# Nanobody recognition of a response regulatory domain

A proline sits in a surface loop of the target, a response regulatory domain-containing protein, offering its rigid, nonpolar ring to an approaching partner. Nearby, a helix displays a leucine and a valine among charged side chains. This was the site against which a series of nanobody variants was compared.

Target sequence: MVNAKIMIVEDSPTILRNITDLLQNEGYETITAIDGEEALEKAVRENPDLIVLDVILPKKNGFQVCRQLKTSPATQDIKILMMTSKSQDSDRFWGIKQGADDYMTKPYEDQELSENITKLLQ

Starting nanobody: QLQLVESGGGLVQAGGSMRLSCAASGFSDIIWMGWHRQAPGKQRELVAKIFSGDTKYDDSVKGRFTISRDNTKNTVYLQMNSLKVEDTAVYYCAAALLEGGEIAEYWGQGTQVTVSS

Folding the sequences together gives this model.
Amino acid sequence: MVNAKIMIVEDSPTILRNITDLLQNEGYETITAIDGEEALEKAVRENPDLIVLDVILPKKNGFQVCRQLKTSPATQDIKILMMTSKSQDSDRFWGIKQGADDYMTKPYEDQELSENITKLLQ
Amino acid sequence: QLQLVESGGGLVQAGGSMRLSCAASGFSDIIWMGWHRQAPGKQRELVAKIFSGDTKYDDSVKGRFTISRDNTKNTVYLQMNSLKVEDTAVYYCAAALLEGGEIAEYWGQGTQVTVSS
């Protein structure tokens, strides 16, 4: 999946830049969104192969975004990796219920993120 | 009034070709369109999609099927070459757009494609 297109949805400019730089250095094409509504629009318009999706977002939270993406014919085949700042079991189970393909907690190592992305794109 | 109308289906022998059309009317800005198919006893599956000047295909049809769009008619086509019996299905056109911060989805009625050996 060397030419895969990945969207990063994150409202923190610092975190967004760090993830974008990591993935671009690994050869991915990247798209960014800073809130849940922008994420939905760009997912339909750009149809990335995978979305790194933060749970806490303005306008629509990551669970709402994931549910809509997984129930629409335009976007239901997009892989979704959910990201949260808490490792509580309820957040993980709720993400799985919305159809997420995998789930990660912050903080995370760059290699952990890279490996999970590689696994989902297989 | 928003409508998707498929046409072009029918009977074709294996190895043959067929072109499906999907005309979209009443839409002001379609940014995603696609074709799905449903074989008897199976779930509906994505065949091909077109979005923002790019295309993607299911692996089972890569190299044989081509999706394209006529910019002036709001119409999407599916050119199907080297048809196989397993391509037999009802083919559905779908469109998606953003309405009020939500994804809105529309489906055609479907057109039967039957590939005989």

All structures were generated computationally, and the effects on binding were predicted from them, not measured. Numbering is sequential along each chain and follows no antibody scheme.

At the start, the binder's W32, H36, E105 and W107 surrounded that proline, target P73. Binder I31, L98 and I103 lay along the target helix bearing L40, V44 and R45, while CDR2 met target R45, E46, N47 and D49. Each step was compared with the working design, the best variant up to that point.

## 1. E102H

E102H, in CDR3, was predicted to be harmful. The glutamate had formed a salt bridge with target K60 and a hydrogen bond with target Q68, whereas the histidine variant could not be placed reliably. A mostly uncharged ring is probably a poor substitute for a carboxylate beside lysine. E102 stayed.

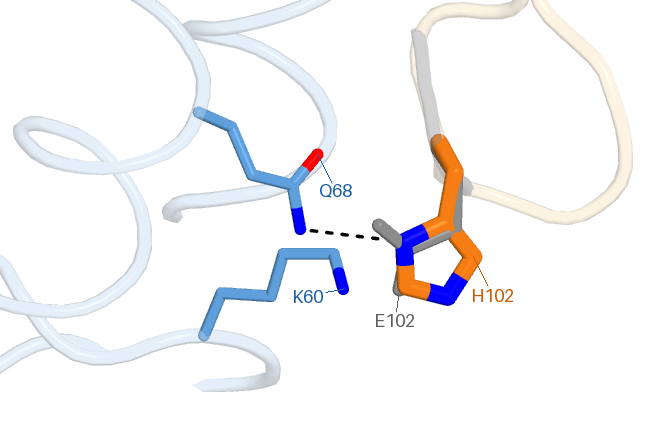
E102H beside target K60 and Q68, with the old side chain in gray, the new one in orange and the target's residues in blue. These views use one predicted model apiece and draw its polar contacts as dashes; only those that persist from model to model count as bonds in the text.

## 2. E105D

Predicted affinity increased greatly with E105D in CDR3. The glutamate had rested against target P73. Aspartate, shorter by a methylene, kept that contact and also packed against and hydrogen-bonded to target S72, while binder L98 gained contact with target V44. The shorter side chain seemed to fit the loop more closely, and D105 entered the working design.

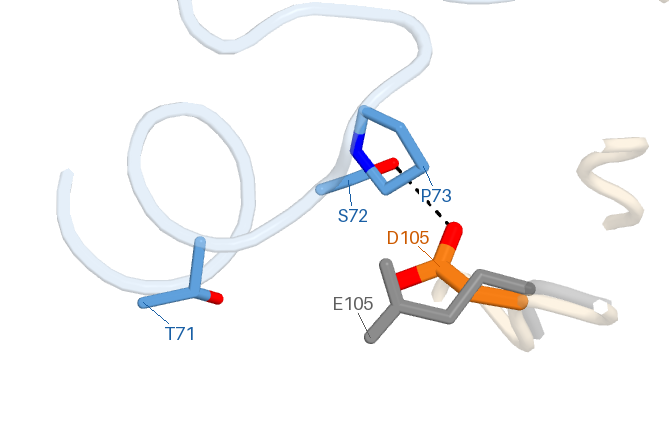
E105D with target T71, S72 and P73.

## 3. I103S

The CDR3 change I103S was predicted to be strongly deleterious. Isoleucine had packed against target L40, V44 and S72, with its backbone hydrogen-bonded to target Q68. Serine yielded no dependable binding arrangement, plausibly because it is too small and polar to cover this nonpolar patch. I103 was retained.

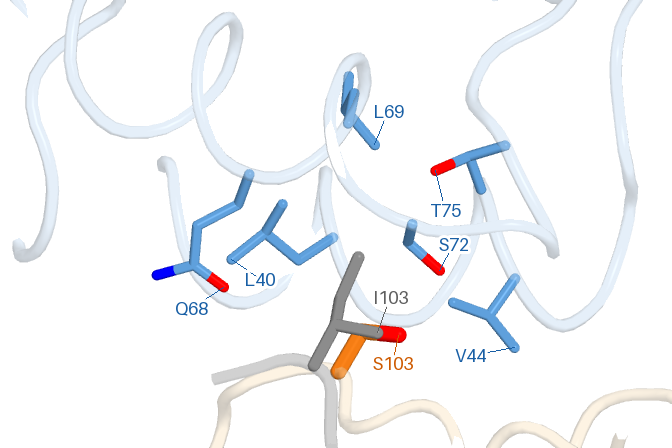
I103S laid onto the earlier design's pose, among target L40, V44, Q68 and S72.

## 4. F51L

With F51L in CDR2, predicted affinity decreased sharply. Phenylalanine had lain against target E46 and N47; leucine met R45 and N47 instead. New contacts appeared at target A74, Q76 and D77, but binder W32 and S52 lost hydrogen bonds to the target backbone, and binder L98 left target V44. Replacing a flat ring with a branched chain may have shifted the whole interface. The change was dropped.

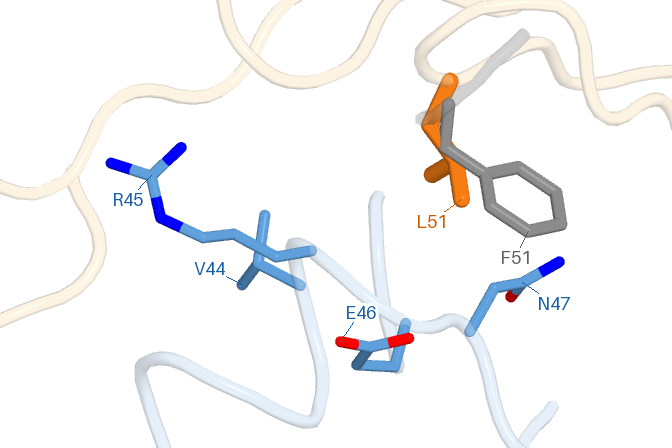
F51L near target R45, E46 and N47.

## 5. L98N

L98N, in CDR3, was predicted to be very harmful. Leucine had covered target L40, E41 and V44, and the asparagine variant had no convincing placement. Because the two side chains are similar in size, the likely cost was bringing a polar amide against nonpolar parts of the helix. The working design stood.

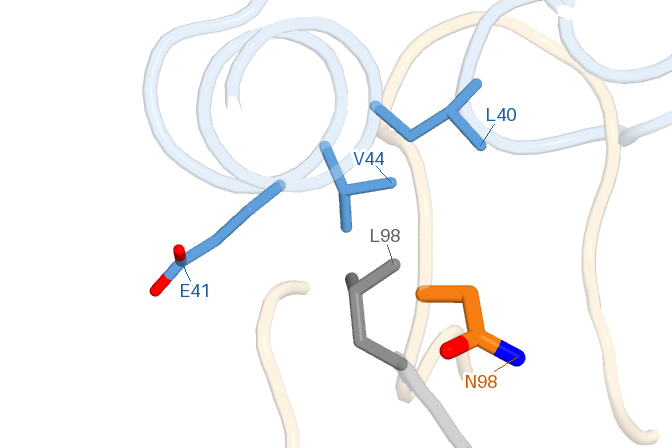
L98N superimposed on the earlier design's pose, with target L40, E41 and V44.

## 6. F51D

A large decrease in predicted affinity followed F51D. The ring's packing on target E46 and N47 gave way to a complex whose geometry was uncertain. Aspartate offers much less surface, and its charge may also have been repelled by target E46. Phenylalanine was kept.

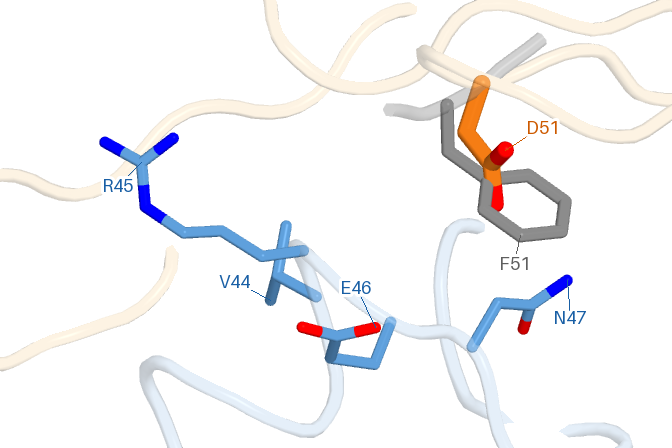
F51D alongside target R45, E46 and N47.

## 7. A96L

Enlarging a CDR3 residue through A96L was predicted to be highly deleterious. Alanine had only grazed target V44, S72 and A74, whereas leucine packed against V44 and A74. Despite further gains nearby, binder W32 lost its contact with target P73, and binder W32 and S52 lost hydrogen bonds to the target backbone. The added bulk probably displaced its neighbors, and A96 remained.

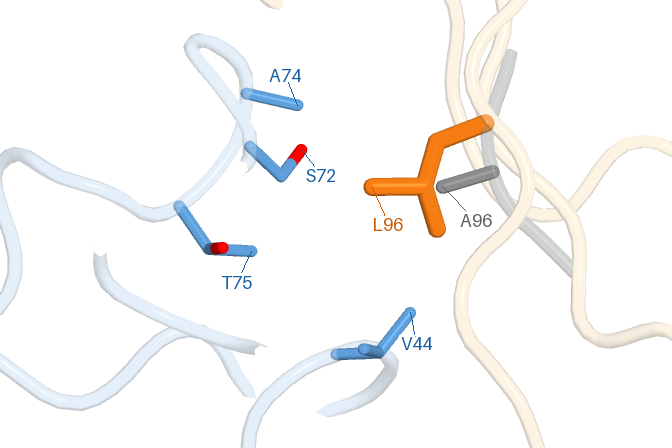
A96L among target V44, S72, A74 and T75.

## 8. L98I

L98I was predicted to be helpful and was carried forward. Where leucine had touched target L40, E41 and V44, isoleucine packed only on E41, and binder E102 gained packing against target K60. The position stayed aliphatic, with its branch closer to the backbone, but the contacts do not clearly explain the gain.

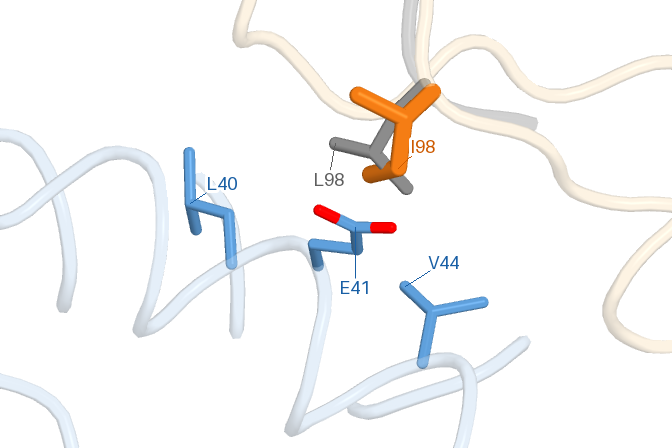
L98I against target L40, E41 and V44.

## 9. I103F

Predicted affinity decreased steeply with I103F. The ring kept isoleucine's packing on target L40, V44 and S72 and extended it to Q68, L69 and T75. However, the backbone hydrogen bond to target Q68 disappeared, as did the packing of binder E102 on target K60. Accommodating the ring may have pushed CDR3 out of position, so that touching more of the target gave a poorer fit. Isoleucine stayed.

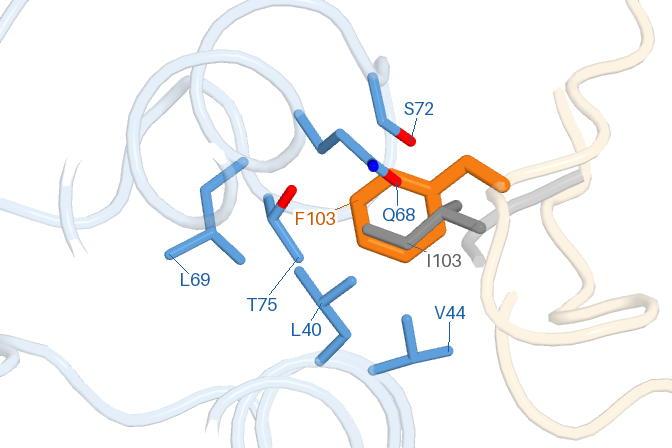
I103F surrounded by target L40, V44, Q68, L69, S72 and T75.

## 10. I31L

In CDR1, I31L was predicted to be beneficial. Both isomers packed on target V44 and R45. Elsewhere, binder I103 gained packing on target Q68, binder H36 and A94 lost contact with target P73, and binder S52 lost its hydrogen bond to the backbone of target R45. This suggests a subtle reseating, although no single contact accounts for the result. L31 joined the working design.

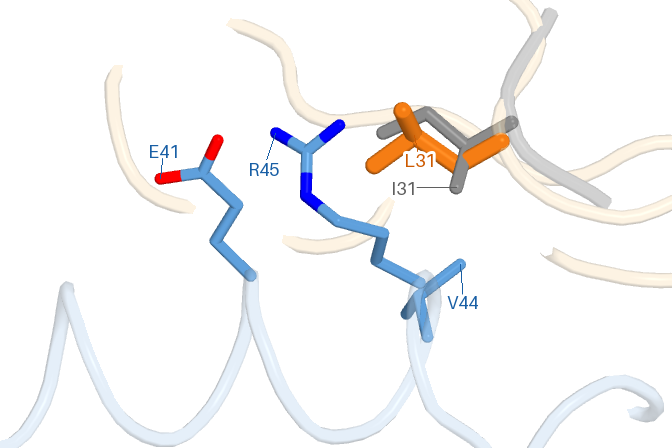
I31L beside target E41, V44 and R45.

## 11. F51S

F51S was predicted to be harmful and was not adopted. Serine traded the ring's packing on target E46 and N47 for a hydrogen bond to the backbone of target R45. Binder S52 and K56 also gained hydrogen bonds to the target backbone. These polar contacts may have repaid part of the lost aromatic packing, which would fit a milder penalty than leucine or aspartate had incurred in an earlier working design.

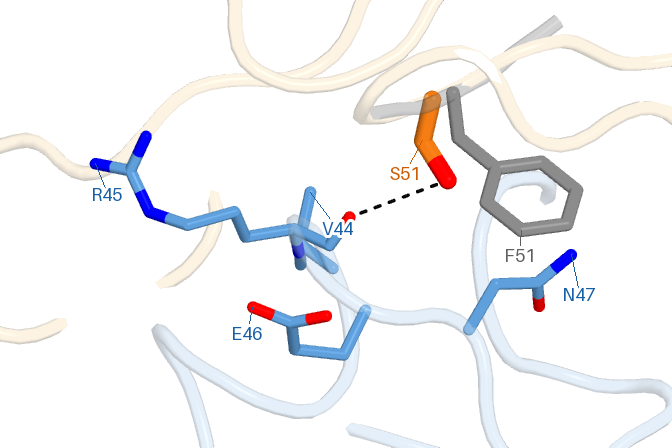
F51S with target R45, E46 and N47.

## 12. A96V

Predicted affinity was essentially unchanged by A96V. Valine turned alanine's glancing contacts with target V44 and A74 into packing. Binder E102 gained a hydrogen bond to target Q68, while binder W32 lost its bond to the backbone of target A74. The space apparently admitted valine, though not the larger leucine, without rewarding it. The working design kept alanine.

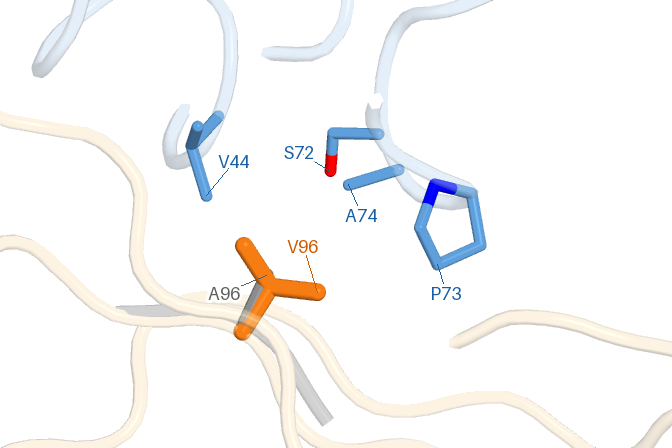
A96V near target V44, S72, P73 and A74.

## 13. I103Q

I103Q was predicted to be severely deleterious and was set aside. Isoleucine by now touched target L40, V44, Q68, L69 and S72; with glutamine, no trustworthy complex emerged. Taken with serine and phenylalanine, this suggested that the patch required both nonpolar character and a compact shape.

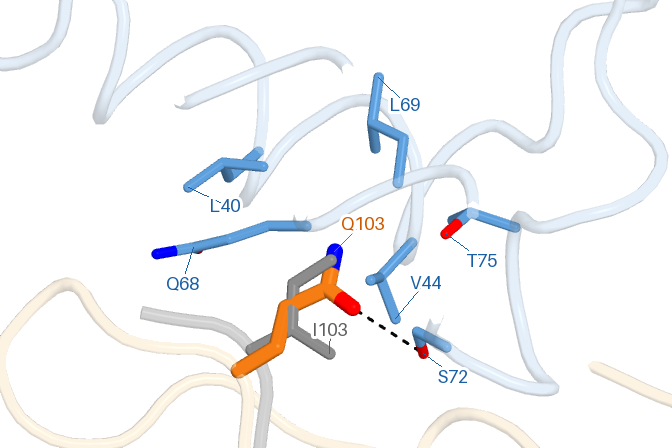
I103Q among target L40, V44, Q68, L69 and S72.

## 14. I98H

Under I98H, predicted affinity decreased markedly. Isoleucine had been packing against target L40 and E41 in the working design, while the histidine variant's position on the target was unresolved. As with asparagine, a polar group seemed ill suited to this face of the helix. I98 was retained.

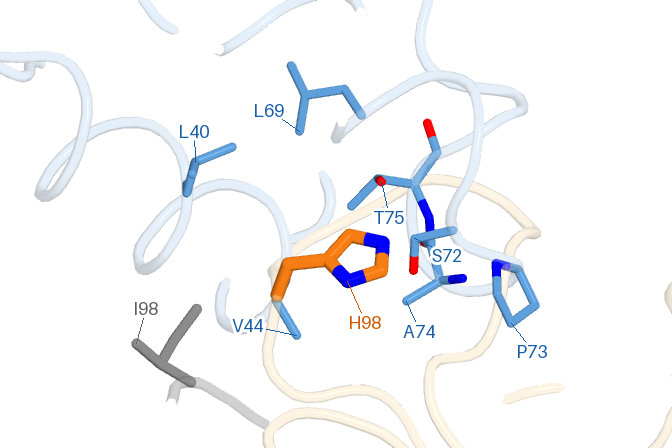
I98H overlaid on the earlier design's pose, with target L40, V44, L69 and S72 through T75.

## 15. A94I

A94I, at the base of CDR3, was predicted to be harmless. Alanine had made no consistent contact with the target, and isoleucine merely brushed target P73. The position probably lay too near the edge of the interface for the added bulk to matter. With no advantage, the change was not carried forward.

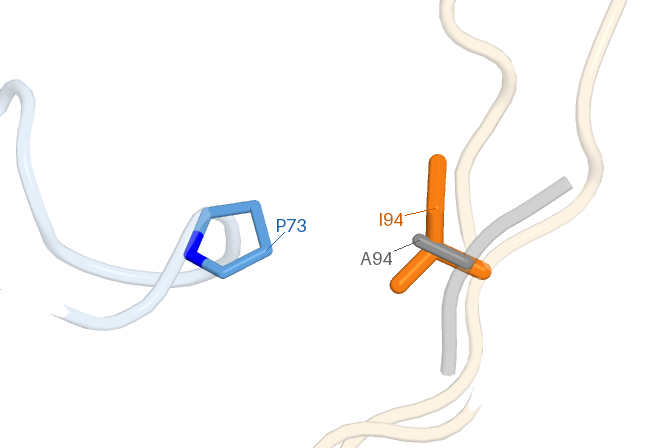
A94I and target P73.

## 16. W32V

The CDR1 change W32V was predicted to be deleterious. Tryptophan had spanned target V44, P73 and A74 and hydrogen-bonded to the A74 backbone. Valine kept only the packing on V44 and A74, and binder I98 lost contact with target L40. New contacts from binder H36 and K49 apparently could not replace the indole's reach, so W32 stayed.

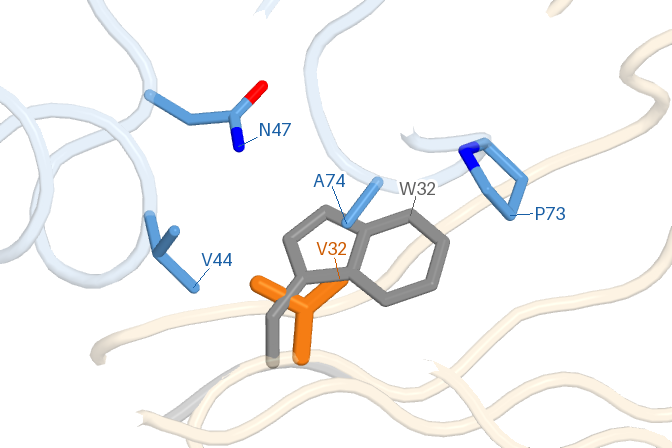
W32V facing target V44, N47, P73 and A74.

## 17. W32Y

Predicted affinity decreased with W32Y. Tyrosine retained packing on target A74 but lost V44, P73 and the backbone hydrogen bond. Binder L31 also left target R45, although binder H36, K49 and K56 gained contacts. Aromatic character alone seemed insufficient to bridge helix and loop, and the change was discarded.

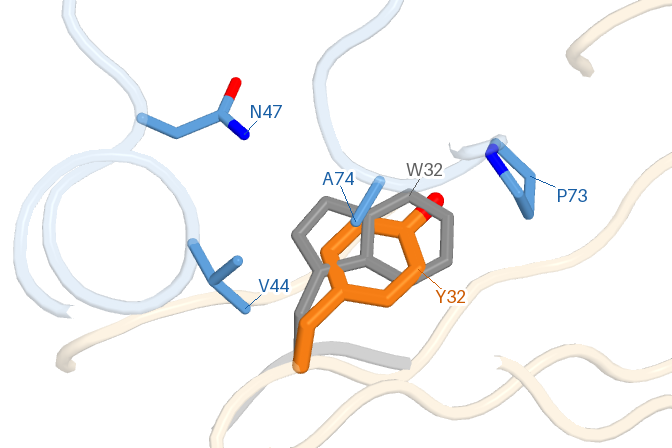
W32Y beside target V44, N47, P73 and A74.

## 18. W32P

W32P was predicted to be harmful. Of tryptophan's contacts, proline kept only target V44. Binder K49 and K56 gained polar contacts, but binder L31 lost target V44 and R45, and binder E102 lost its salt bridge with target K60. As with valine and tyrosine, the missing breadth of the indole was a likely cause. Tryptophan remained.

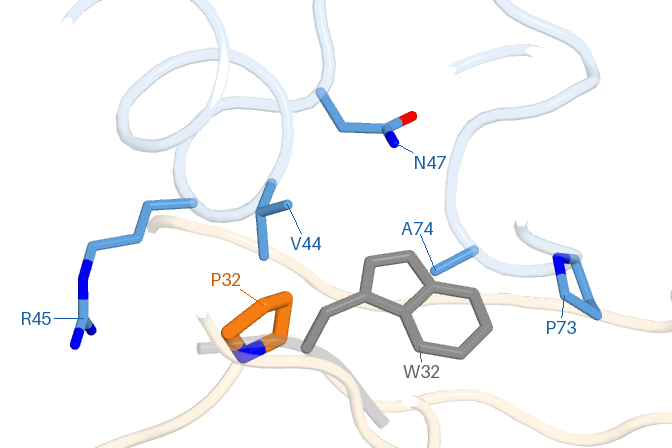
W32P with target V44, R45, P73 and A74.

## 19. D105T

D105T was predicted to be neutral. Threonine kept the contact with target P73 but neither packed on nor hydrogen-bonded to target S72. Aspartate's earlier advantage over glutamate may therefore have owed more to shortness than to charge or that hydrogen bond. The working design kept D105.

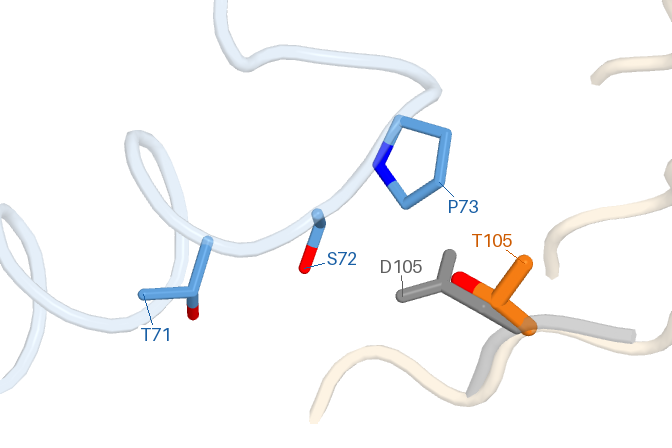
D105T next to target T71, S72 and P73.

## What the target asks of a binder

The best design overall was E105D+L98I+I31L. Its predicted affinity was far higher than that of the start, and its interface was modelled with confidence.

Final nanobody: QLQLVESGGGLVQAGGSMRLSCAASGFSDILWMGWHRQAPGKQRELVAKIFSGDTKYDDSVKGRFTISRDNTKNTVYLQMNSLKVEDTAVYYCAAALIEGGEIADYWGQGTQVTVSS

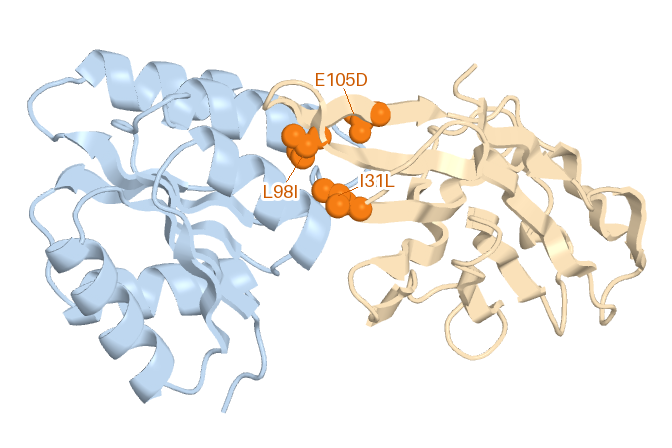
The whole final complex, with the target in pale blue, the binder in pale orange and the side chains that differ from the start as orange spheres.

The predictions favor branched aliphatic side chains along the target helix bearing L40 and V44: leucine at binder position 31 and isoleucine at 98 and 103. Shape matters even between isomers. Polar residues at 98 or 103 carried large predicted penalties, as did phenylalanine at 103 despite its wider contacts.

They also favor broad aromatic surfaces, with binder W32 bridging target V44 and the P73 loop, and binder F51 lying over target E46 and N47. Every replacement tried at either position lowered predicted affinity. An acidic residue at binder 102 suits target K60, and a short side chain at binder 105, aspartate or threonine, suits the loop around target P73.

Added bulk brought no predicted reward at binder 94 or 96, and position 96 is best kept as small as alanine or valine. Above all, the predictions favor avoiding polar groups on the nonpolar patch and large side chains that gain contacts at their neighbors' expense.